Researcher: What is the target?

Modeller: An acyl carrier protein from Nostocales, a type of protein that carries acyl chains during biosynthesis. The site spans helices and loops, mixing nonpolar side chains with charged and polar ones.

Researcher: The target sequence is: MSNAEQLNIERTVLELLEYFVCEAGQKPQLTDILIDDLKVDGDDFGMDFVLELQRKFQIKIPAKEWNEVFTVQDVVNLVKRFYQ

The starting binder, a 125-residue nanobody, is: QVQLQESGGGLVQPGGSLRLSCAASGFTFSDYAMGWFRQAPGKEREFVAASILSPFLRNYADSVKGRFTISTDNAKNTVYLQMNSLNSGDTAVYYCAAVTAEYLLSPRPEYYDYWGQGTQVTVSS

In silico complex, binder last:
């Protein structure tokens, strides 16, 4: 995977989180914890985010893989695993 | 042997709250998605909510968003449904369901392999 592809994955993940999950003006960072920092534990914005993520990269990620995802960096790493 | 057992149903006043529990056994809880469905008399089974263990990936029916919260406790192999601001349209038998967490959380009941016996929720109007 090229450096350009890695930067595109990072940028896309951050943009989608900002759109679906973050409050106005909040900018997500790779070190942010999804539950604690981005407050994604009371709604299905994560579902909308995951659906769009899969569509943009044309990948399918088994739902159970998300059990191991805690930070924004973990999201990026998960996309990298399924993006060939 | 997979078993799902719901509890916590009962009679509640409009605007009230109720918490349902579903105890699961016979499978590795983290490999499954858990769901809640409901069925009122004369109606088809309706999706309510679904979740994996992580609170990040959850799905809610539009009719319950903001009022109901699904949650899980892996140590107890239990899924919960916190129901707030109840109204007469919420009167139904509530079913717990489970399916392997290979796909995103489906609102379609035919995707779920295991079902509990149901627990009655009645909102008196």
């Amino acid at each position: 995977m090229s450096n350009a592809e890695q930067l595109n994955i990072e940028r896309t993940v951050l943009e989608l989180l900002e759109y679906f999950v973050c409050e106005a003006g909040q900018k997500p960072q790779l070190t942010d914890i999804l539950i604690d920092d981005l407050k994604v534990d009371g709604d299905d914005f994560g579902m909308d985010f995951v659906l769009e993520l899969q569509r943009k990269f044309q990948i399918k990620i088994p739902a159970k893989e998300w059990n191991e995802v805690f930070t924004v960096q973990d999201v990026v790493n998960l996309v990298k695993r399924f993006y060939q | 042997q997979v078993q799902l057992q719901e509890s916590g149903g009962g009679l509640v006043q409009p605007g009230g709250s109720l918490r349902l529990s579903c105890a699961a056994s016979g499978f590795t809880f983290s490999d499954y998605a858990m769901g809640w469905f409901r069925q009122a008399p004369g109606k088809e089974r309706e999706f309510v909510a679904a979740s994996i263990l992580s609170p990040f990936l959850r799905n809610y029916a539009d009719s319950v968003k903001g009022r109901f919260t699904i949650s899980t406790d892996n140590a107890k192999n239990t899924v919960y449904l916190q129901m707030n601001s109840l109204n007469s349209g919420d009167t139904a038998v509530y079913y717990c369901a489970a399916v392997t967490a290979e796909y995103l959380l489906s609102p379609r009941p035919e995707y779920y392999d295991y079902w509990g016996q149901g627990t009655q929720v009645t909102v008196s109007s």

Modeller: Numbering runs sequentially along each chain, not by an antibody scheme. All structures and binding effects here come from computation rather than measurement. Each design is built on the best design so far and compared with it, and only improvements carry forward.

Researcher: What happens with binder Ser30 to Tyr and Leu57 to Ala?

Modeller: Predicted affinity decreases sharply, and no reliable pose emerges. Ser30 in CDR1 had a backbone hydrogen bond with target Asn67, while Leu57 in CDR2 lay against target Met47, Val50, Ala63 and Trp66. Alanine probably leaves that nonpolar patch uncovered, though the tyrosine may also contribute.

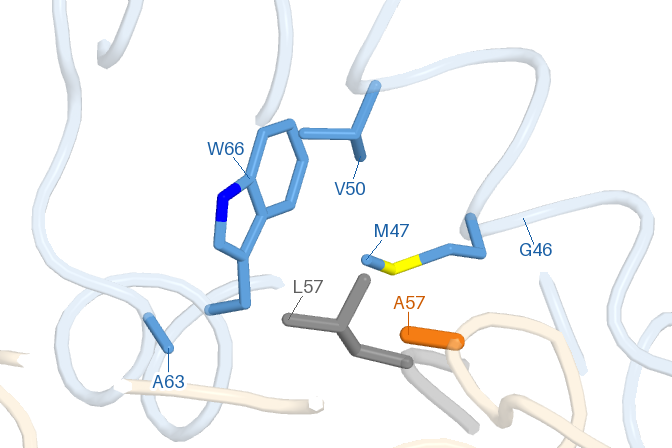
Leu57 to Ala, overlaid on the earlier pose near target Met47, Val50 and Trp66, with the old side chain gray, the new one orange and target residues blue. The close-ups each come from a single predicted structure, whose polar contacts are dashed; the text goes by what most predictions agree on, which may be fewer bonds.

Researcher: And Phe56 to Leu with Leu57 to Glu?

Modeller: The pair is predicted to be very damaging, leaving the binding geometry uncertain. Phe56 in CDR2 nestled among target Leu34, Val40, Gly46, Phe49, Val50 and Trp66. Leucine keeps that nonpolar character, so the likelier problem is the charge that Glu57 brings to a greasy surface.

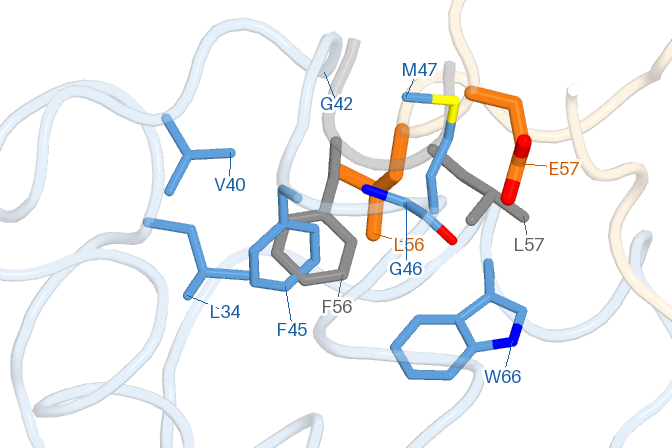
Phe56 to Leu and Leu57 to Glu, with target Leu34, Val40, Met47 and Trp66.

Researcher: In CDR3, what about Glu102 to Asp and Tyr103 to Met?

Modeller: The modelled interaction gets weaker. Asp102 keeps the salt bridge to target Lys64, and position 103 only grazes target Ala63 either way. However, binder Ala101 loses its packing against Ala63, and Leu105 leaves target Met47, suggesting that the loop shifts.

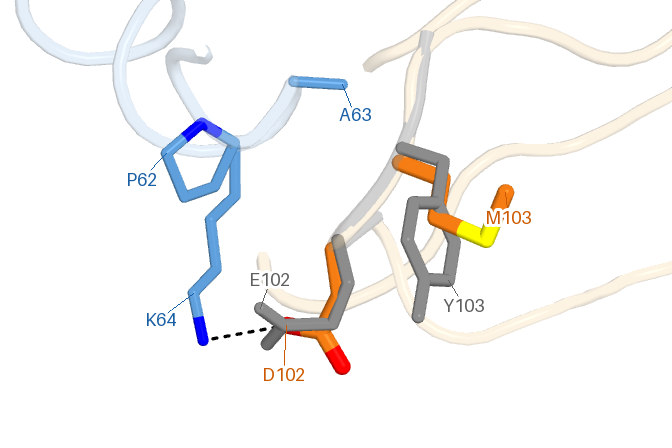
Glu102 to Asp and Tyr103 to Met, with target Pro62, Ala63 and Lys64.

Researcher: How do Ile52 to Arg and Leu104 to Phe fare?

Modeller: They are expected to reduce affinity greatly, and the complex cannot be placed with confidence. Ile52 in CDR2 rested on target Ala63, Trp66 and Asn67, and Leu104 in CDR3 on target Met47, Val50 and Leu51. Either a long charged chain or a bulky ring could disrupt those fits.

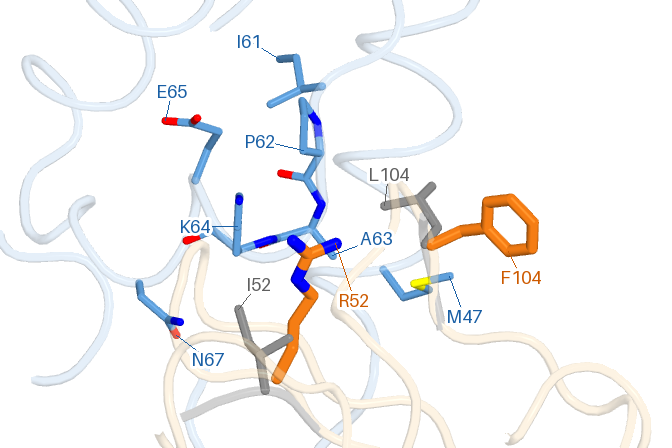
Ile52 to Arg and Leu104 to Phe, overlaid on the earlier pose near target Met47, Ala63 and Asn67.

Researcher: What about Glu102 to Asp with Tyr103 to Asp?

Modeller: Predicted affinity increases, making this the best design so far. Position 102 gives up its salt bridge to target Lys64, and Asp103 merely brushes target Ala63, so the contacts do not explain the gain. The design differs from the Met103 version only at 103, which favors aspartate over methionine there.

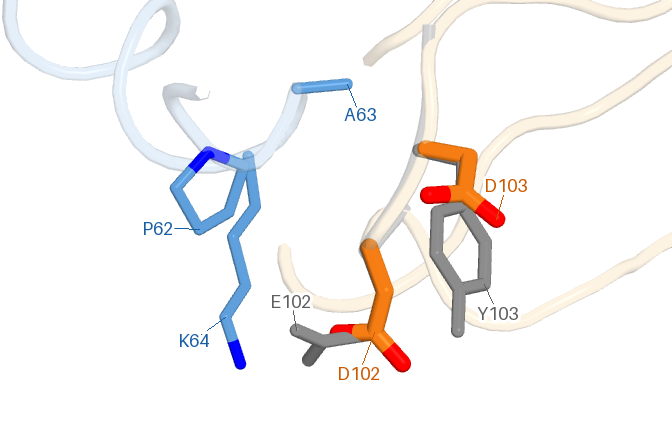
Glu102 to Asp and Tyr103 to Asp, with target Pro62, Ala63 and Lys64.

Researcher: And Leu53 to Val with Pro107 to Arg?

Modeller: These are expected to hurt considerably. Val53 in CDR2 retains the backbone hydrogen bond to target Asn67. Arg107 in CDR3 just reaches target Asp44, where proline had no lasting contact, and binder Phe56 loses touch with target Gly46. Such small changes leave the drop unexplained.

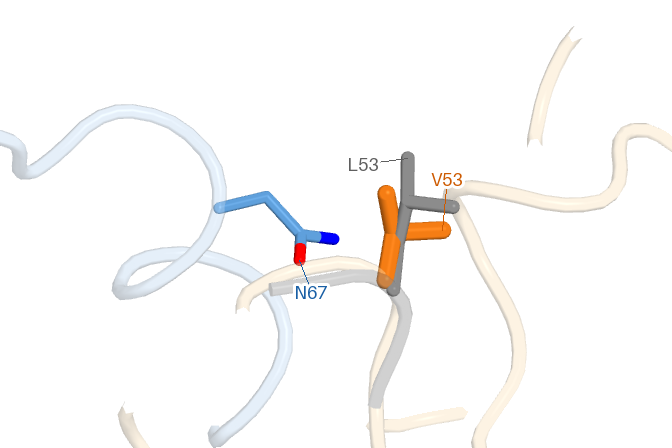
Leu53 to Val, with target Asn67.

Researcher: What comes of Phe56 to His and Asp102 to Glu?

Modeller: The modelled interaction gets much weaker, with no dependable pose. Asp102 made only glancing contact, whereas Phe56 sat among nonpolar target residues such as Leu34, Val40 and Trp66. Histidine's polar ring may suit that pocket poorly.

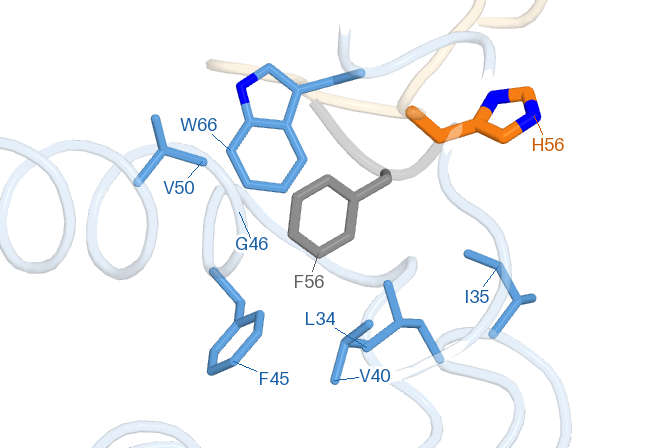
Phe56 to His, overlaid on the earlier pose near target Leu34, Val40 and Trp66.

Researcher: Suppose Pro55 goes to Leu and Phe56 to Pro?

Modeller: Predicted affinity falls steeply, and the pose becomes uncertain. Pro55 leaned on target Ile35, beside Phe56 in its pocket. Moving the proline along probably reshapes CDR2 and leaves too little side chain to fill that space.

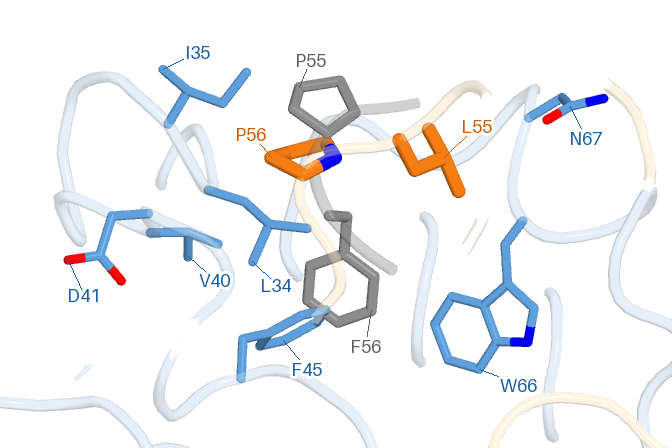
Pro55 to Leu and Phe56 to Pro, with target Leu34, Ile35, Val40 and Trp66.

Researcher: What about Ser54 to Val and Tyr111 to Asn?

Modeller: The combination is predicted to be strongly damaging. Val54 keeps the backbone hydrogen bond to target Asn67 and adds packing against it, while position 111 in CDR3 makes no stable contact before or after. The contacts offer no explanation, although a branched side chain might strain CDR2.

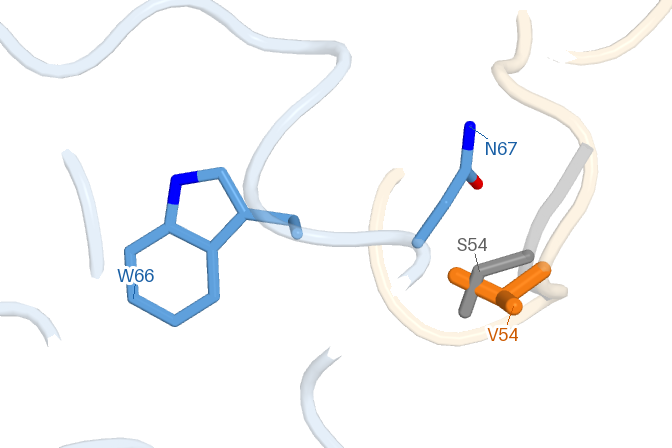
Ser54 to Val, with target Trp66 and Asn67.

Researcher: And Phe56 to Leu with Tyr111 to Asp?

Modeller: This is expected to enhance affinity, and it becomes the best design so far. Leu56 keeps target Leu34 and Val40 but trades Gly46, Phe49, Val50 and Trp66 for Ile35, Phe45 and Val69. Binder Lys65 switches its salt bridge from target Asp44 to Asp43. Leucine may fit another part of the pocket better, though Asp111, which makes no steady contact, could share the credit.

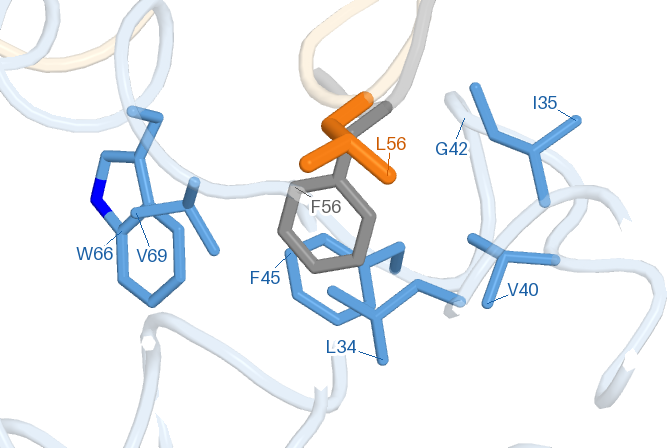
Phe56 to Leu, with target Leu34, Ile35, Val40, Phe45 and Val69.

Researcher: What do Leu53 to Val, Arg58 to Gln and Pro107 to Arg do together?

Modeller: They are predicted to be advantageous, so this is now the best design so far. Arg58 in CDR2 was only skimming target Gly42 and Asp43. Gln58 settles against Gly42 with a hydrogen bond between backbones, and binder Tyr60 gains a backbone hydrogen bond with Asp43. Val53 still bonds to target Asn67, and Arg107 has no lasting contact. Those two substitutions were expected to hurt earlier, so Gln58 or the changed background probably makes the difference.

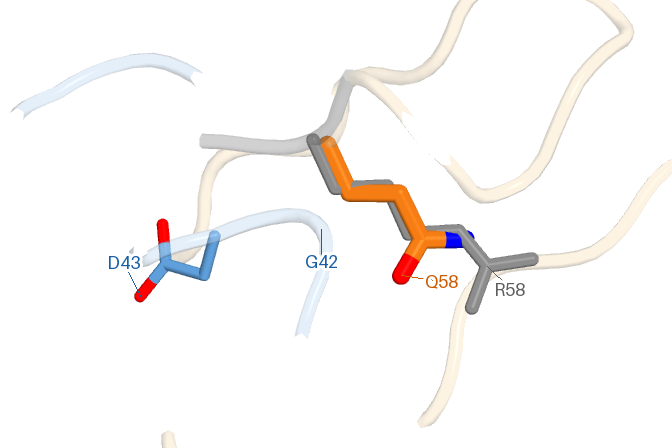
Arg58 to Gln, with target Gly42 and Asp43.

Researcher: How about Ile52 to Phe, Ser54 to Asp and Asp102 to Thr?

Modeller: Predicted affinity decreases greatly. Phe52 keeps target Ala63 but loses Trp66 and Asn67, and binder positions 30, 53 and 54 all lose their backbone hydrogen bonds to Asn67. Thr102 lacks the backbone bond that Asp102 now makes with Ala63. The larger side chains may push CDR2 out of place.

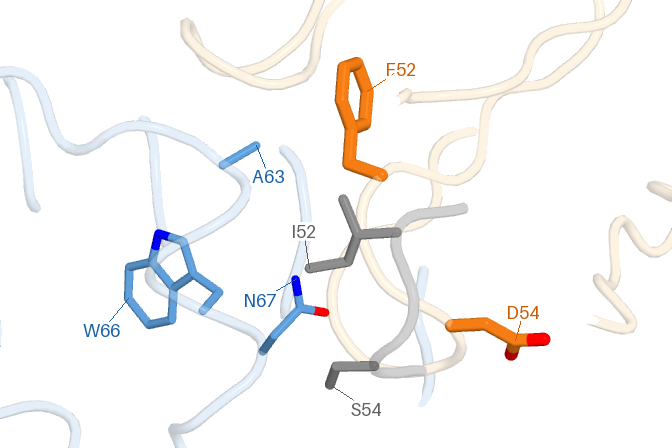
Ile52 to Phe and Ser54 to Asp, with target Ala63, Trp66 and Asn67.

Researcher: And Leu56 to Phe with Ala101 to Pro?

Modeller: That is expected to hurt badly. Phe56 returns toward target Trp66, giving up Ile35, Phe45 and Val69. Pro101 still touches target Ala63 but loses alanine's backbone hydrogen bonds with Ala63 and Lys64. Proline has no amide hydrogen to donate, which may account for part of the loss.

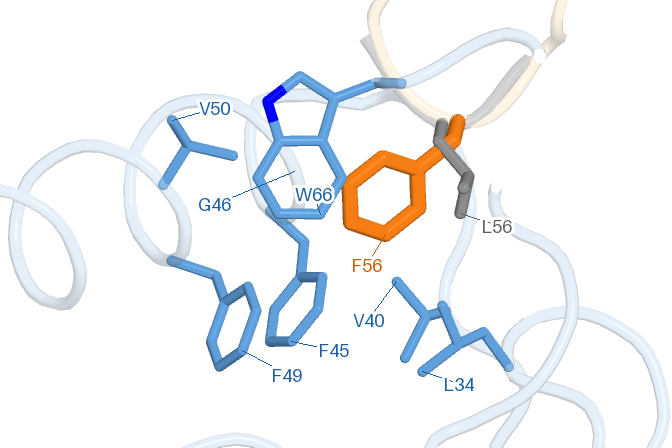
Leu56 to Phe, with target Leu34, Val40, Phe49 and Trp66.

Researcher: What happens with Ile52 to Leu and Gln58 to Tyr?

Modeller: The modelled interaction gets far weaker. Tyr58 hydrogen-bonds to target Asp41 and Gly42, but Leu52 loses target Trp66 and Asn67, and binder Val53 no longer bonds to Asn67. Isoleucine's particular branching may matter more than the new polar contacts.

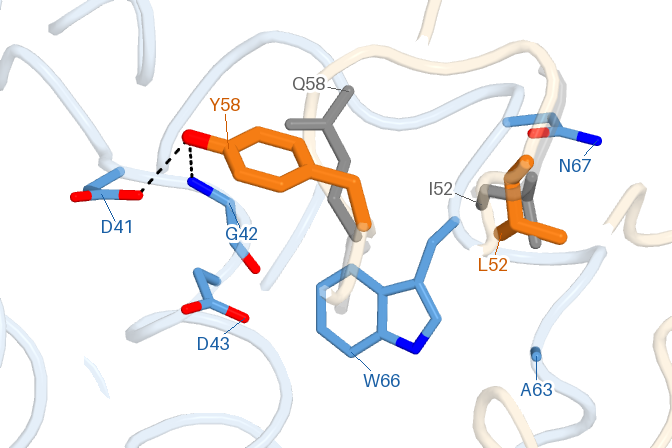
Ile52 to Leu and Gln58 to Tyr, with target Asp41, Gly42, Trp66 and Asn67.

Researcher: What about Val53 to Leu and Leu56 to Arg?

Modeller: A large decrease in affinity is predicted, without a trustworthy pose. Leucine at 53 bonded to target Asn67 in earlier designs, just as valine does. Suspicion therefore falls on Arg56, which would put a charge among target Leu34, Val40 and Phe45.

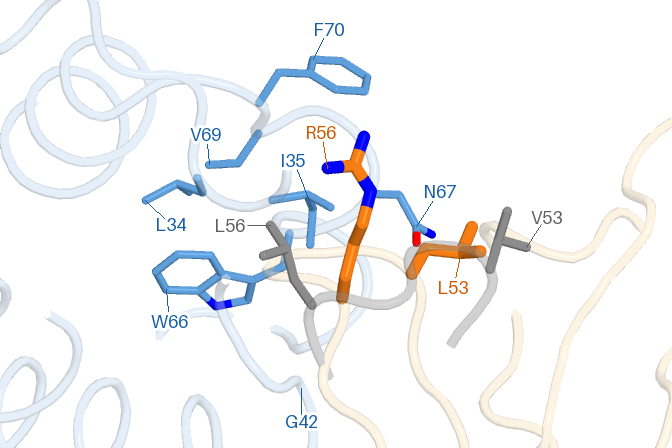
Val53 to Leu and Leu56 to Arg, overlaid on the earlier pose near target Leu34, Ile35 and Asn67.

Researcher: And Asp31 to Arg, Val53 to Asp and Ser54 to Glu?

Modeller: These are expected to reduce affinity severely, and the binder's placement is unclear. Asp31 in CDR1 lay at the edge of target Lys64, which arginine might repel. Val53 and Ser54 both bonded to target Asn67, and adjacent carboxylates could unsettle that stretch.

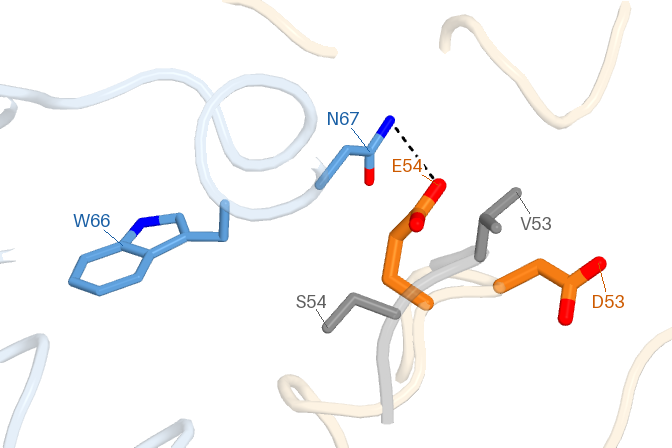
Val53 to Asp and Ser54 to Glu, with target Trp66 and Asn67.

Researcher: How does Leu56 to Phe fare with Asp102 to Glu?

Modeller: Predicted affinity decreases. Glu102 restores the salt bridge to target Lys64, but Phe56 again leaves target Ile35, Phe45 and Val69. Binder Gln58 and Tyr60 also lose their backbone bonds to target Gly42 and Asp43, suggesting that the ring may seat CDR2 differently.

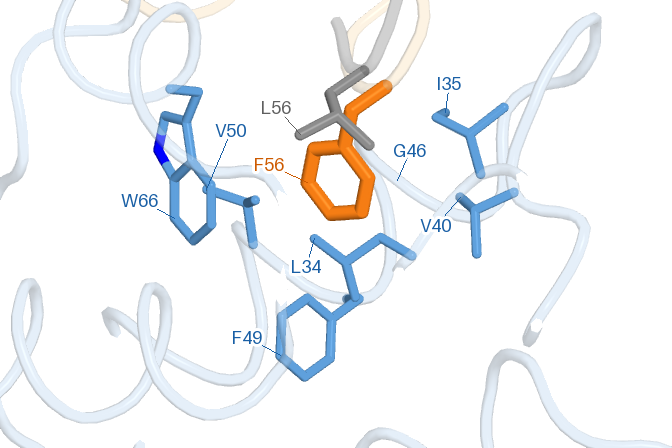
Leu56 to Phe, with target Leu34, Val40, Val50 and Trp66.

Researcher: What about Ser30 to Arg and Ala101 to Tyr?

Modeller: The pair is expected to hurt. Arg30 adds a hydrogen bond to target Asn67 and a salt bridge to Glu68. Tyr101, though, rests on target Pro62 and forfeits alanine's packing and backbone bonds with Ala63 and Lys64. Its bulk probably prevents that close approach.

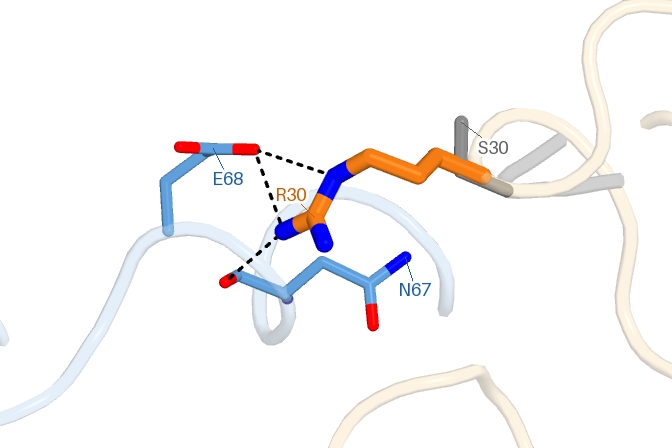
Ser30 to Arg, with target Asn67 and Glu68.

Researcher: And Ile52 to Ser with Leu56 to His?

Modeller: They are predicted to be highly damaging, and no convincing pose remains. Ile52 covered target Ala63 and Trp66, while Leu56 filled the pocket by target Leu34 and Phe45. Polar replacements probably weaken both nonpolar anchors.

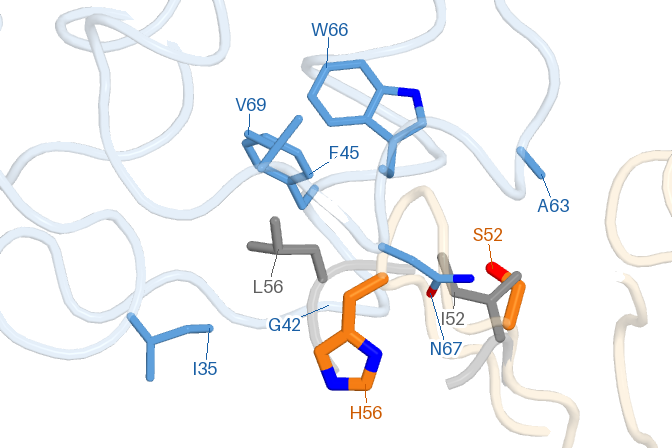
Ile52 to Ser and Leu56 to His, overlaid on the earlier pose near target Phe45, Ala63 and Trp66.

Researcher: Which design is best overall?

Modeller: The one carrying Val53, Leu56, Gln58, Asp102, Asp103, Arg107 and Asp111. Its predicted affinity is far above the starting binder's, and its modelled interface is confident. Its sequence is: QVQLQESGGGLVQPGGSLRLSCAASGFTFSDYAMGWFRQAPGKEREFVAASIVSPLLQNYADSVKGRFTISTDNAKNTVYLQMNSLNSGDTAVYYCAAVTADDLLSRRPEDYDYWGQGTQVTVSS

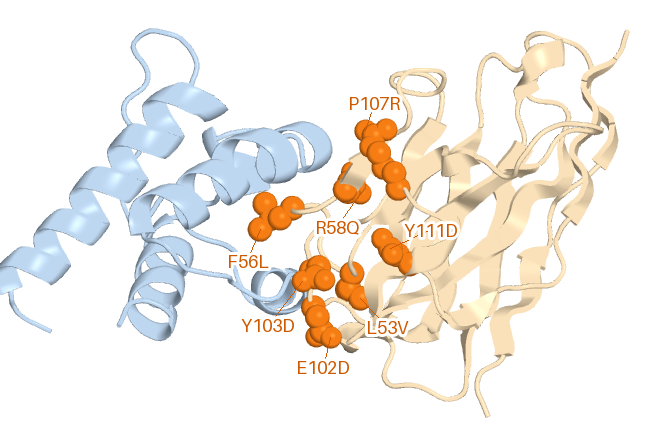
The final complex, with the target pale blue, the binder pale orange and side chains that differ from the start as orange spheres.

Researcher: What does this target want from a binder?

Modeller: The predictions favor aliphatic anchors: binder Ile52 and Leu57 against target Ala63 and Trp66, Leu56 in the pocket around Leu34, Val40 and Phe45, and Leu104 on Val50 and Leu51. Backbone hydrogen bonds surround them, from binder Ser30, Val53 and Ser54 to target Asn67, from Gln58 and Tyr60 to Gly42 and Asp43, and from Ala101 and Asp102 to Ala63, with Ala101 also bonding to Lys64. Binder Lys65 supplies positive charge for target Asp41 and Asp43.

They favor keeping positions 54 and 101 small and Pro55 in place, and avoiding polar or charged side chains at 52, 56 and 57. Extra salt bridges are not expected to make up for lost backbone contacts. Because the substitutions come in groups, these preferences for individual positions remain inferences.